Design review of a nanobody against an archaeal metal-dependent transcriptional regulator

Target sequence: MEDYLEAIYDLEMEKGYATTGEISSHLNINPASVTEMIQKLGRLGFVTYKKYRGVALTLKGRKAGESIKKRHDILSTFLMLLGIDKETAERDACKIEHDVDPITLDRLEKFVQFIQDAPHDPKWLKHFRYYIKTGEHPKCNKV

Starting nanobody: QVQLQESGGGLVQAGGSLRLSCAASGNFFRYNKFGWYRQAPGKEREFVAAIGATGPTYYADSVKGRFTISRDNAKNTVYLQMNSLKPEDTAVYYCASMVLDYWGQGTQVTVSS

Co-folded model of the target and the binder:
Amino acid sequence: MEDYLEAIYDLEMEKGYATTGEISSHLNINPASVTEMIQKLGRLGFVTYKKYRGVALTLKGRKAGESIKKRHDILSTFLMLLGIDKETAERDACKIEHDVDPITLDRLEKFVQFIQDAPHDPKWLKHFRYYIKTGEHPKCNKV
Amino acid sequence: QVQLQESGGGLVQAGGSLRLSCAASGNFFRYNKFGWYRQAPGKEREFVAAIGATGPTYYADSVKGRFTISRDNAKNTVYLQMNSLKPEDTAVYYCASMVLDYWGQGTQVTVSS
């Protein structure tokens, strides 16, 4: 269910609407299963059908999609800060994002923002990347 | 992986304006710090401006008051509005995802006197 809301959110941000065919391709799920889940999401108040054969998020659905996307982006960014490539980070974020407690996510977001809002890049992160490559700490007072 | 593509460079007369754009690929734009650097011939690359993930901005002293960095998270794009351009602003301008160390290919800005 969350994967569907995230996919619909992403497609709306890119194209302004989401068709069942586009959702099926995006998630790699057969169209019949997509249609069944879209009907369930409609009954729960997350989506509506549009006259032009598309799916649109309700206000409730958009808020949920934004929350799920935020969780994914925080986790993906954290993993990339550790030196993991984008493809792996995105894939692993998808595996983790549904099981993270709110307090853990809050602290990860604050950690990412602390780094990503600072005026200077942290020297300790450059030292960590050196350690990843060499297995050794950099020499004292060096960058 | 992460791709950064600059645009908007060109030739402009002193006192003129240009706006550079940097389109970033991927889902990581929202939580990333971005910046602009520049490199003139025979000189080291120097910091120009940065914008944090939540919006704080930072500028080199040489461009404060003339340049404005901004971001549009919906378009995954960072902008550098350059006003009151001077010949010493002539350089190749690079967009970067600073902490993650991804760099664009650069765009030439030439300011004629």

The site on this archaeal metal-dependent regulator was mostly helical, with a short loop at A118 to D121. Residues are numbered sequentially along each chain, without an antibody numbering scheme. The nanobody's CDR1 lay across target K69 to K86 and also reached E109, V112, Q116 and D121. CDR2 met the target from Q113 to P119, while CDR3 covered the hydrophobic M80, L81 and I115 and touched R129.

Nothing was measured in the lab: the structures were predicted, and each effect was judged by the prediction model's interface score. Every step was made on the current lead, initially the starting nanobody, and compared with it.

The first step, A53K in CDR2, was far inferior by the score. Binder A53 had hydrogen-bonded through its backbone to target Q116 and D117, whereas the variant could not be placed reliably. Lysine might seem a natural partner for D117, but so close a backbone approach probably left no room for a long side chain.

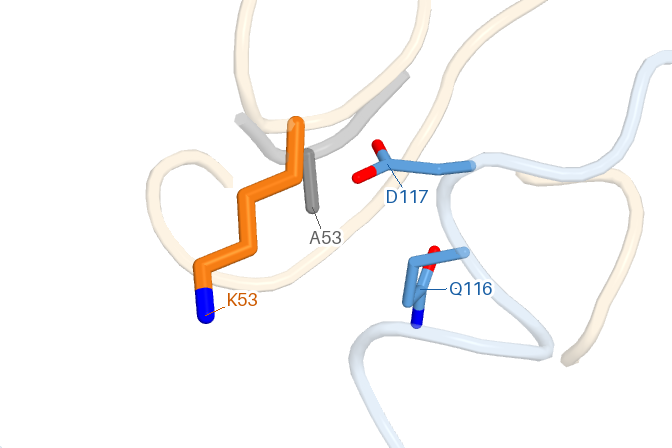
A53K is shown beside target Q116 and D117, with the old side chain in gray, the new one in orange and target residues in blue. Throughout, dashed lines are the polar contacts of just the one model drawn; the text follows the consensus of the predictions, so the two can differ.

With Y31N+N32E in CDR1, the modelled interface deteriorated sharply. Binder Y31 had rested against target D73, I74, T77 and V112 and hydrogen-bonded to E109, while binder N32 only grazed T77 and Q116. No dependable complex was predicted. Losing the aromatic ring is a plausible cause, as is adding an acid near an already acidic surface, but the two were not separated.

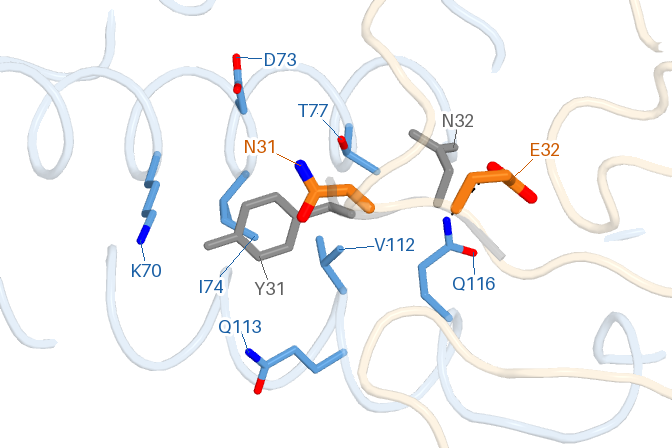
Y31N+N32E is shown with target K70, D73, I74, T77, V112, Q113 and Q116.

M98L in CDR3 gave lower predicted affinity. The methionine had made only glancing contact with target D121, yet the leucine variant had no well-defined binding position. The contacts do not explain this result.

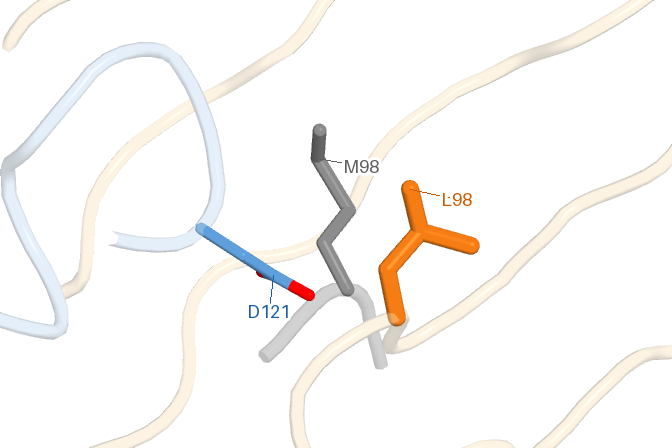
M98L is shown next to target D121.

V99T, also in CDR3, left the score essentially unchanged. Valine had packed against target L81, I115 and Q116, with a backbone hydrogen bond to R129. Threonine, similar in shape but carrying a hydroxyl, kept L81 and hydrogen-bonded to Q116 and D121, while the I115 and R129 contacts disappeared. The polar gains seem to have offset the losses, and the substitution was not kept.

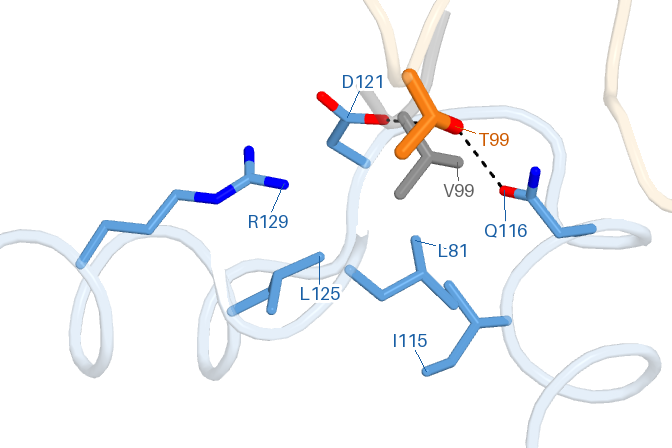
V99T is shown among target L81, I115, Q116, D121, L125 and R129.

T54P+Y102P was predicted to destabilize the complex severely. In CDR2, T54 had touched target Q113 and bonded to D117 through both backbone and side chain. In CDR3, Y102 had rested on target M80. Proline offers no backbone NH, hydroxyl or aromatic ring and restricts the chain, so either substitution could explain why the model found no convincing arrangement.

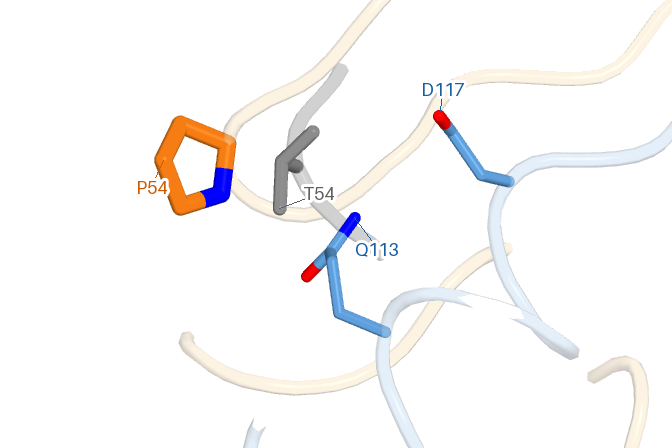
T54P is shown with target Q113 and D117.

The CDR1 pair G26R+N32Y was inferior by the score. Both original residues were marginal at the interface, G26 near target K86 and N32 near T77 and Q116, and the variant's placement was uncertain. Arginine may have been repelled by the lysine, or tyrosine may have been too bulky, but neither was tested alone.

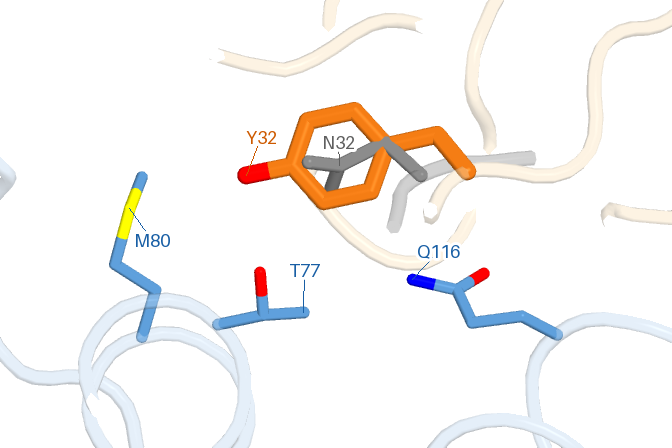
N32Y is shown near target T77, M80 and Q116.

With A53S+L100F, the modelled interface improved, and this design became the current lead. In CDR2, S53 preserved alanine's backbone bonds and added a side-chain hydrogen bond to target D117, fitting where lysine apparently could not. In CDR3, F100 retained leucine's packing on target M80 and L81 and extended it to T77. Nearby, binder V99 lost contact with target L81 and I115. Both substitutions made chemical sense, and this step could not divide the credit.

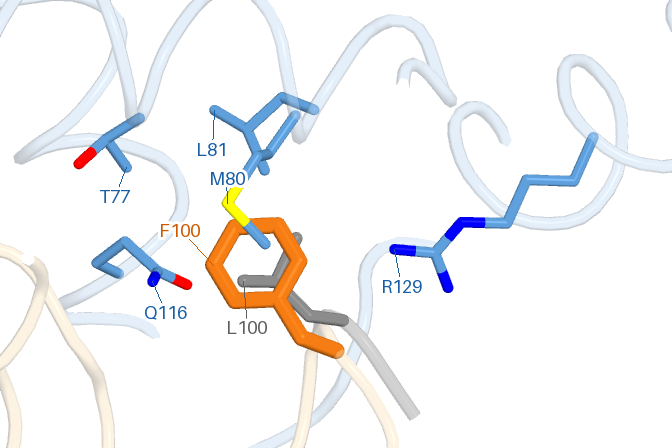
L100F is shown against target T77, M80, L81, Q116 and R129.

N32I in CDR1 gave higher predicted affinity and was carried forward. Asparagine had just brushed target Q116, and isoleucine did little more at T77 and Q116. The clearer changes lay elsewhere: binder R30 formed a salt bridge with target D73, binder V99 shifted from Q116 to D121, and binder F100 lost T77. Isoleucine may have acted indirectly by shaping the loop, since its own contacts hardly account for the gain.

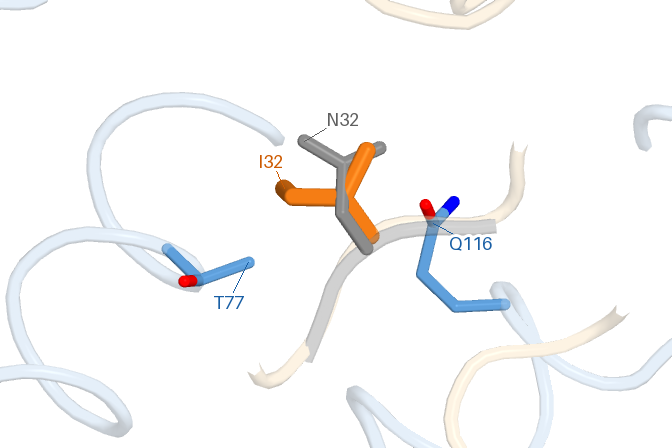
N32I is shown beside target T77 and Q116.

G52S in CDR2 made the modelled interface much poorer. Glycine had only skimmed target Q116 and D117, and with serine the model could not settle on a complex. Position 52 adjoins the binder's backbone bonds to those residues, so even a small side chain may have crowded or reshaped the turn.

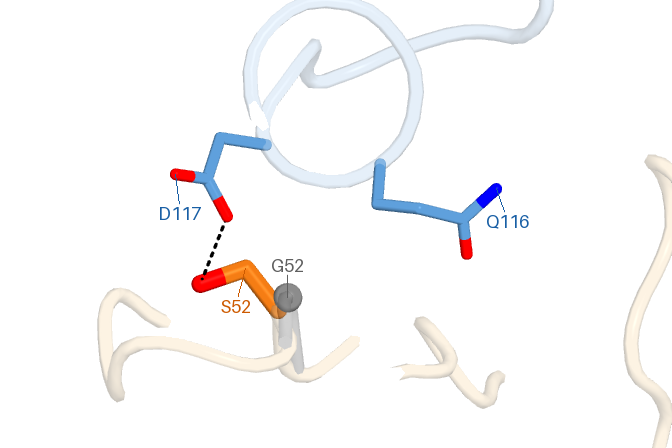
G52S is shown with target Q116 and D117.

P56K, further along CDR2, was predicted to destabilize the complex. Proline had sat against target D117, but lysine scarcely reached it and formed no salt bridge. Binder R30 also lost its packing on target D73. A flexible, charged side chain apparently could not stand in for the compact ring.

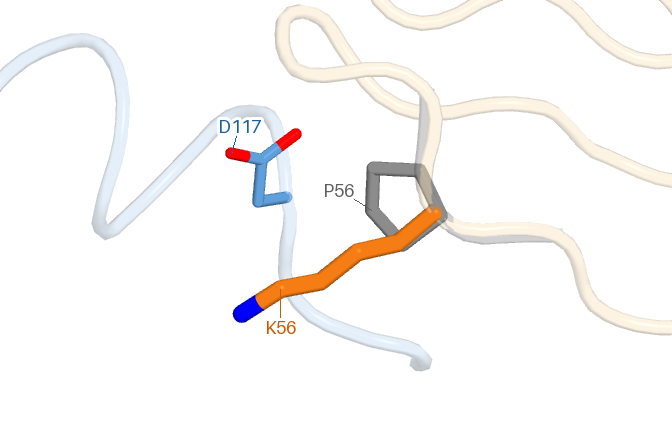
P56K is shown next to target D117.

V99T, tried again on the current lead, was superior by the score and was kept. Valine now had only packing on target D121 and the backbone bond to R129. Threonine retained both, packed on Q116, and hydrogen-bonded to Q116 and D121. Binder N27 also gained bonds to target K86 and E90, and binder F100 regained T77. The likely difference from the earlier attempt was context: valine had already lost its hydrophobic partners, so the hydroxyl came at little cost.

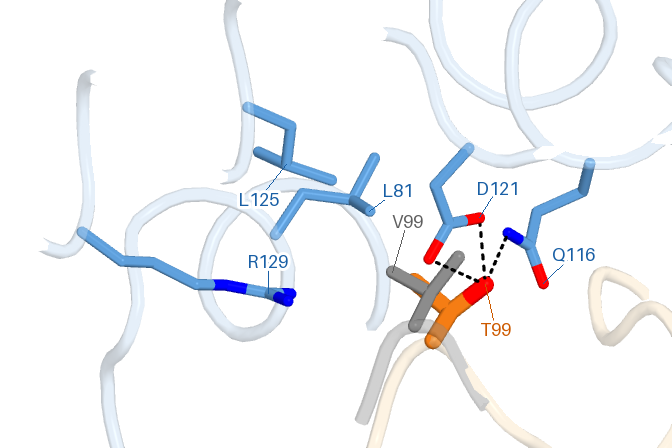
V99T is shown among target L81, Q116, D121, L125 and R129.

P56N lowered the predicted affinity. Asparagine kept proline's packing on target D117 and added a hydrogen bond to its backbone, but in CDR1, binder G26 and N27 lost bonds to target K86, and N27 lost D73. Since lysine had also fallen short here, proline's rigidity probably mattered more than an extra polar contact.

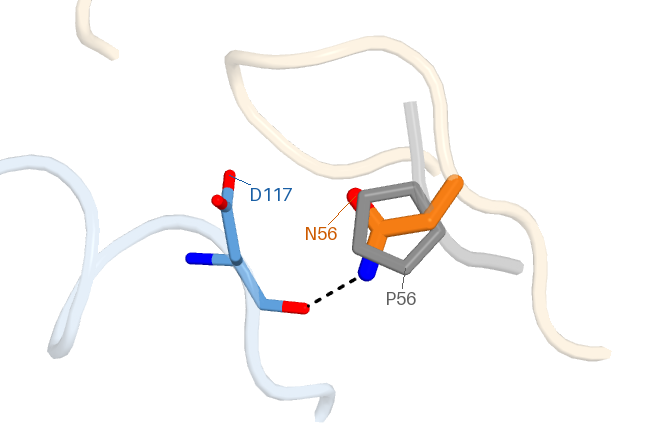
P56N is shown beside target D117.

With R30Q in CDR1, the modelled interface deteriorated. Arginine had lain against target K70 and D73 and formed a salt bridge with D73, whereas the shorter, neutral glutamine held no lasting contact. Binder N27 also lost its bonds to target K69 and D73. The charge pair appears to have helped secure this part of the loop.

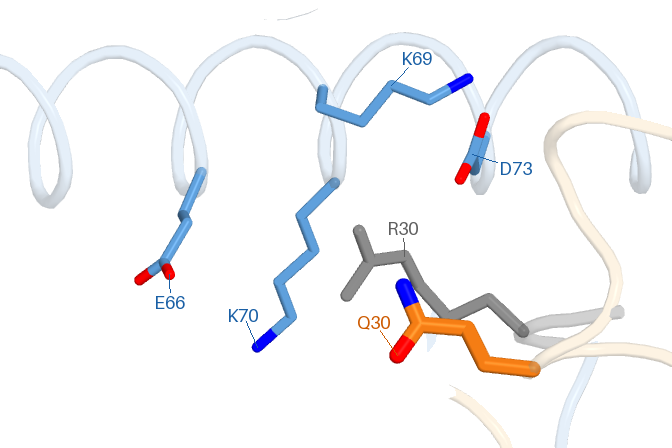
R30Q is shown with target E66, K69, K70 and D73.

F100Y in CDR3 was inferior by the score. Tyrosine still covered target M80 and L81, but exchanged packing on T77 for a hydrogen bond to that residue's backbone. Binder N27 lost its bonds to target D73, K86 and E90. Accommodating the hydroxyl may have shifted the nanobody enough to disturb CDR1.

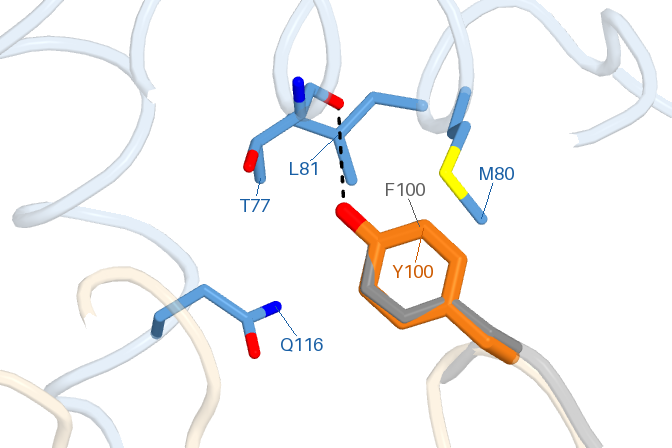
F100Y is shown against target T77, M80, L81 and Q116.

F100L, restoring the original residue, gave much lower predicted affinity. Leucine kept target M80 and L81 but did not reach T77, and binder G26 and N27 lost bonds to target K86, K69 and D73. This isolated phenylalanine's value in the current lead, probably as a better fit to the hydrophobic patch. It left the separate contribution of S53 unknown.

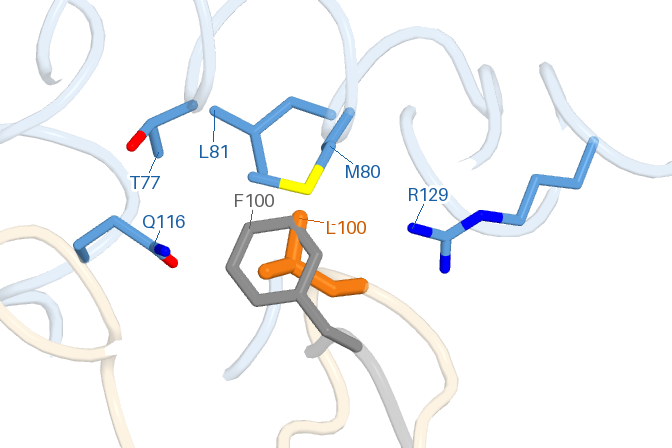
F100L is shown with target T77, M80, L81, Q116 and R129.

N27F+M98P was predicted to destabilize the complex. In CDR1, N27 had hydrogen-bonded to target K69, D73, K86 and E90, while phenylalanine found no steady partner, and binder R30 lost its packing on K70 and D73. In CDR3, proline touched target D121 as lightly as methionine had. The lost polar network is the more visible explanation, but position 98 had already been sensitive to leucine, so either substitution may have contributed.

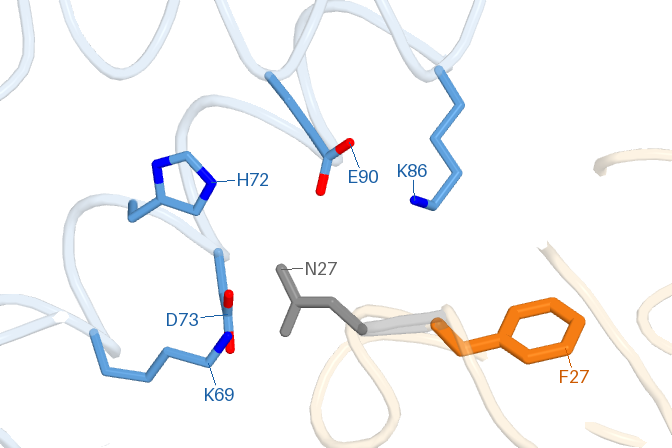
N27F is shown near target K69, H72, D73, K86 and E90.

The best design overall carried N32I+A53S+V99T+F100 in place of L100, and so differed from the start in each CDR. It was far superior to the start by the score, although its predicted interface was only moderately confident and real binding remains untested.

Final nanobody: QVQLQESGGGLVQAGGSLRLSCAASGNFFRYIKFGWYRQAPGKEREFVAAIGSTGPTYYADSVKGRFTISRDNAKNTVYLQMNSLKPEDTAVYYCASMTFDYWGQGTQVTVSS

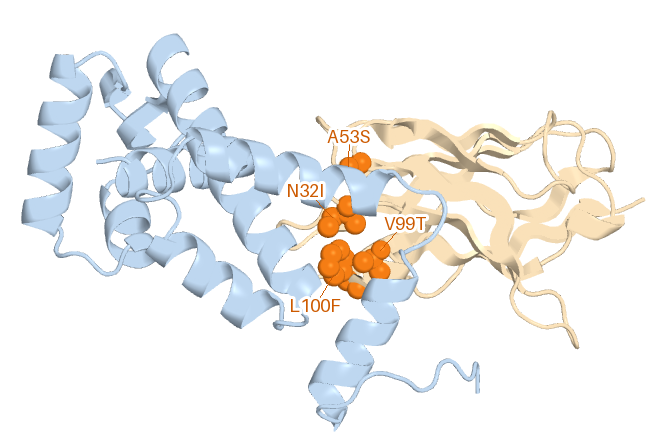
The whole final complex is shown with the target in pale blue, the binder in pale orange and the side chains that differ from the start as orange spheres.

On this target, the predictions favor hydrophobic packing flanked by well-placed polar groups. The patch at target T77, M80 and L81 preferred phenylalanine at binder position 100 to leucine or tyrosine. The charged surface at target K69, D73, K86 and E90 suited hydrogen bonding from binder N27, with R30 supplying a positive charge for D73. Binder Y31 spanned target K70 to T77 and E109 to Q113 and looks worth keeping, though it was never changed alone. Isoleucine was favored at binder position 32 despite little direct contact.

Around target Q116, D117 and D121, the predictions favor a close approach by compact residues: binder G52, a small side chain such as serine at 53, and P56, alongside the bonds made by T54 and the salt bridge from K33 to D121. Threonine at binder position 99 helped once that position faced mainly polar partners. The predictions argue against adding lysines to CDR2 simply because D117 is acidic, against accepting a new hydrogen bond at the expense of the CDR1 network, and against assuming that lightly contacting positions such as binder G52 and M98 are free to change.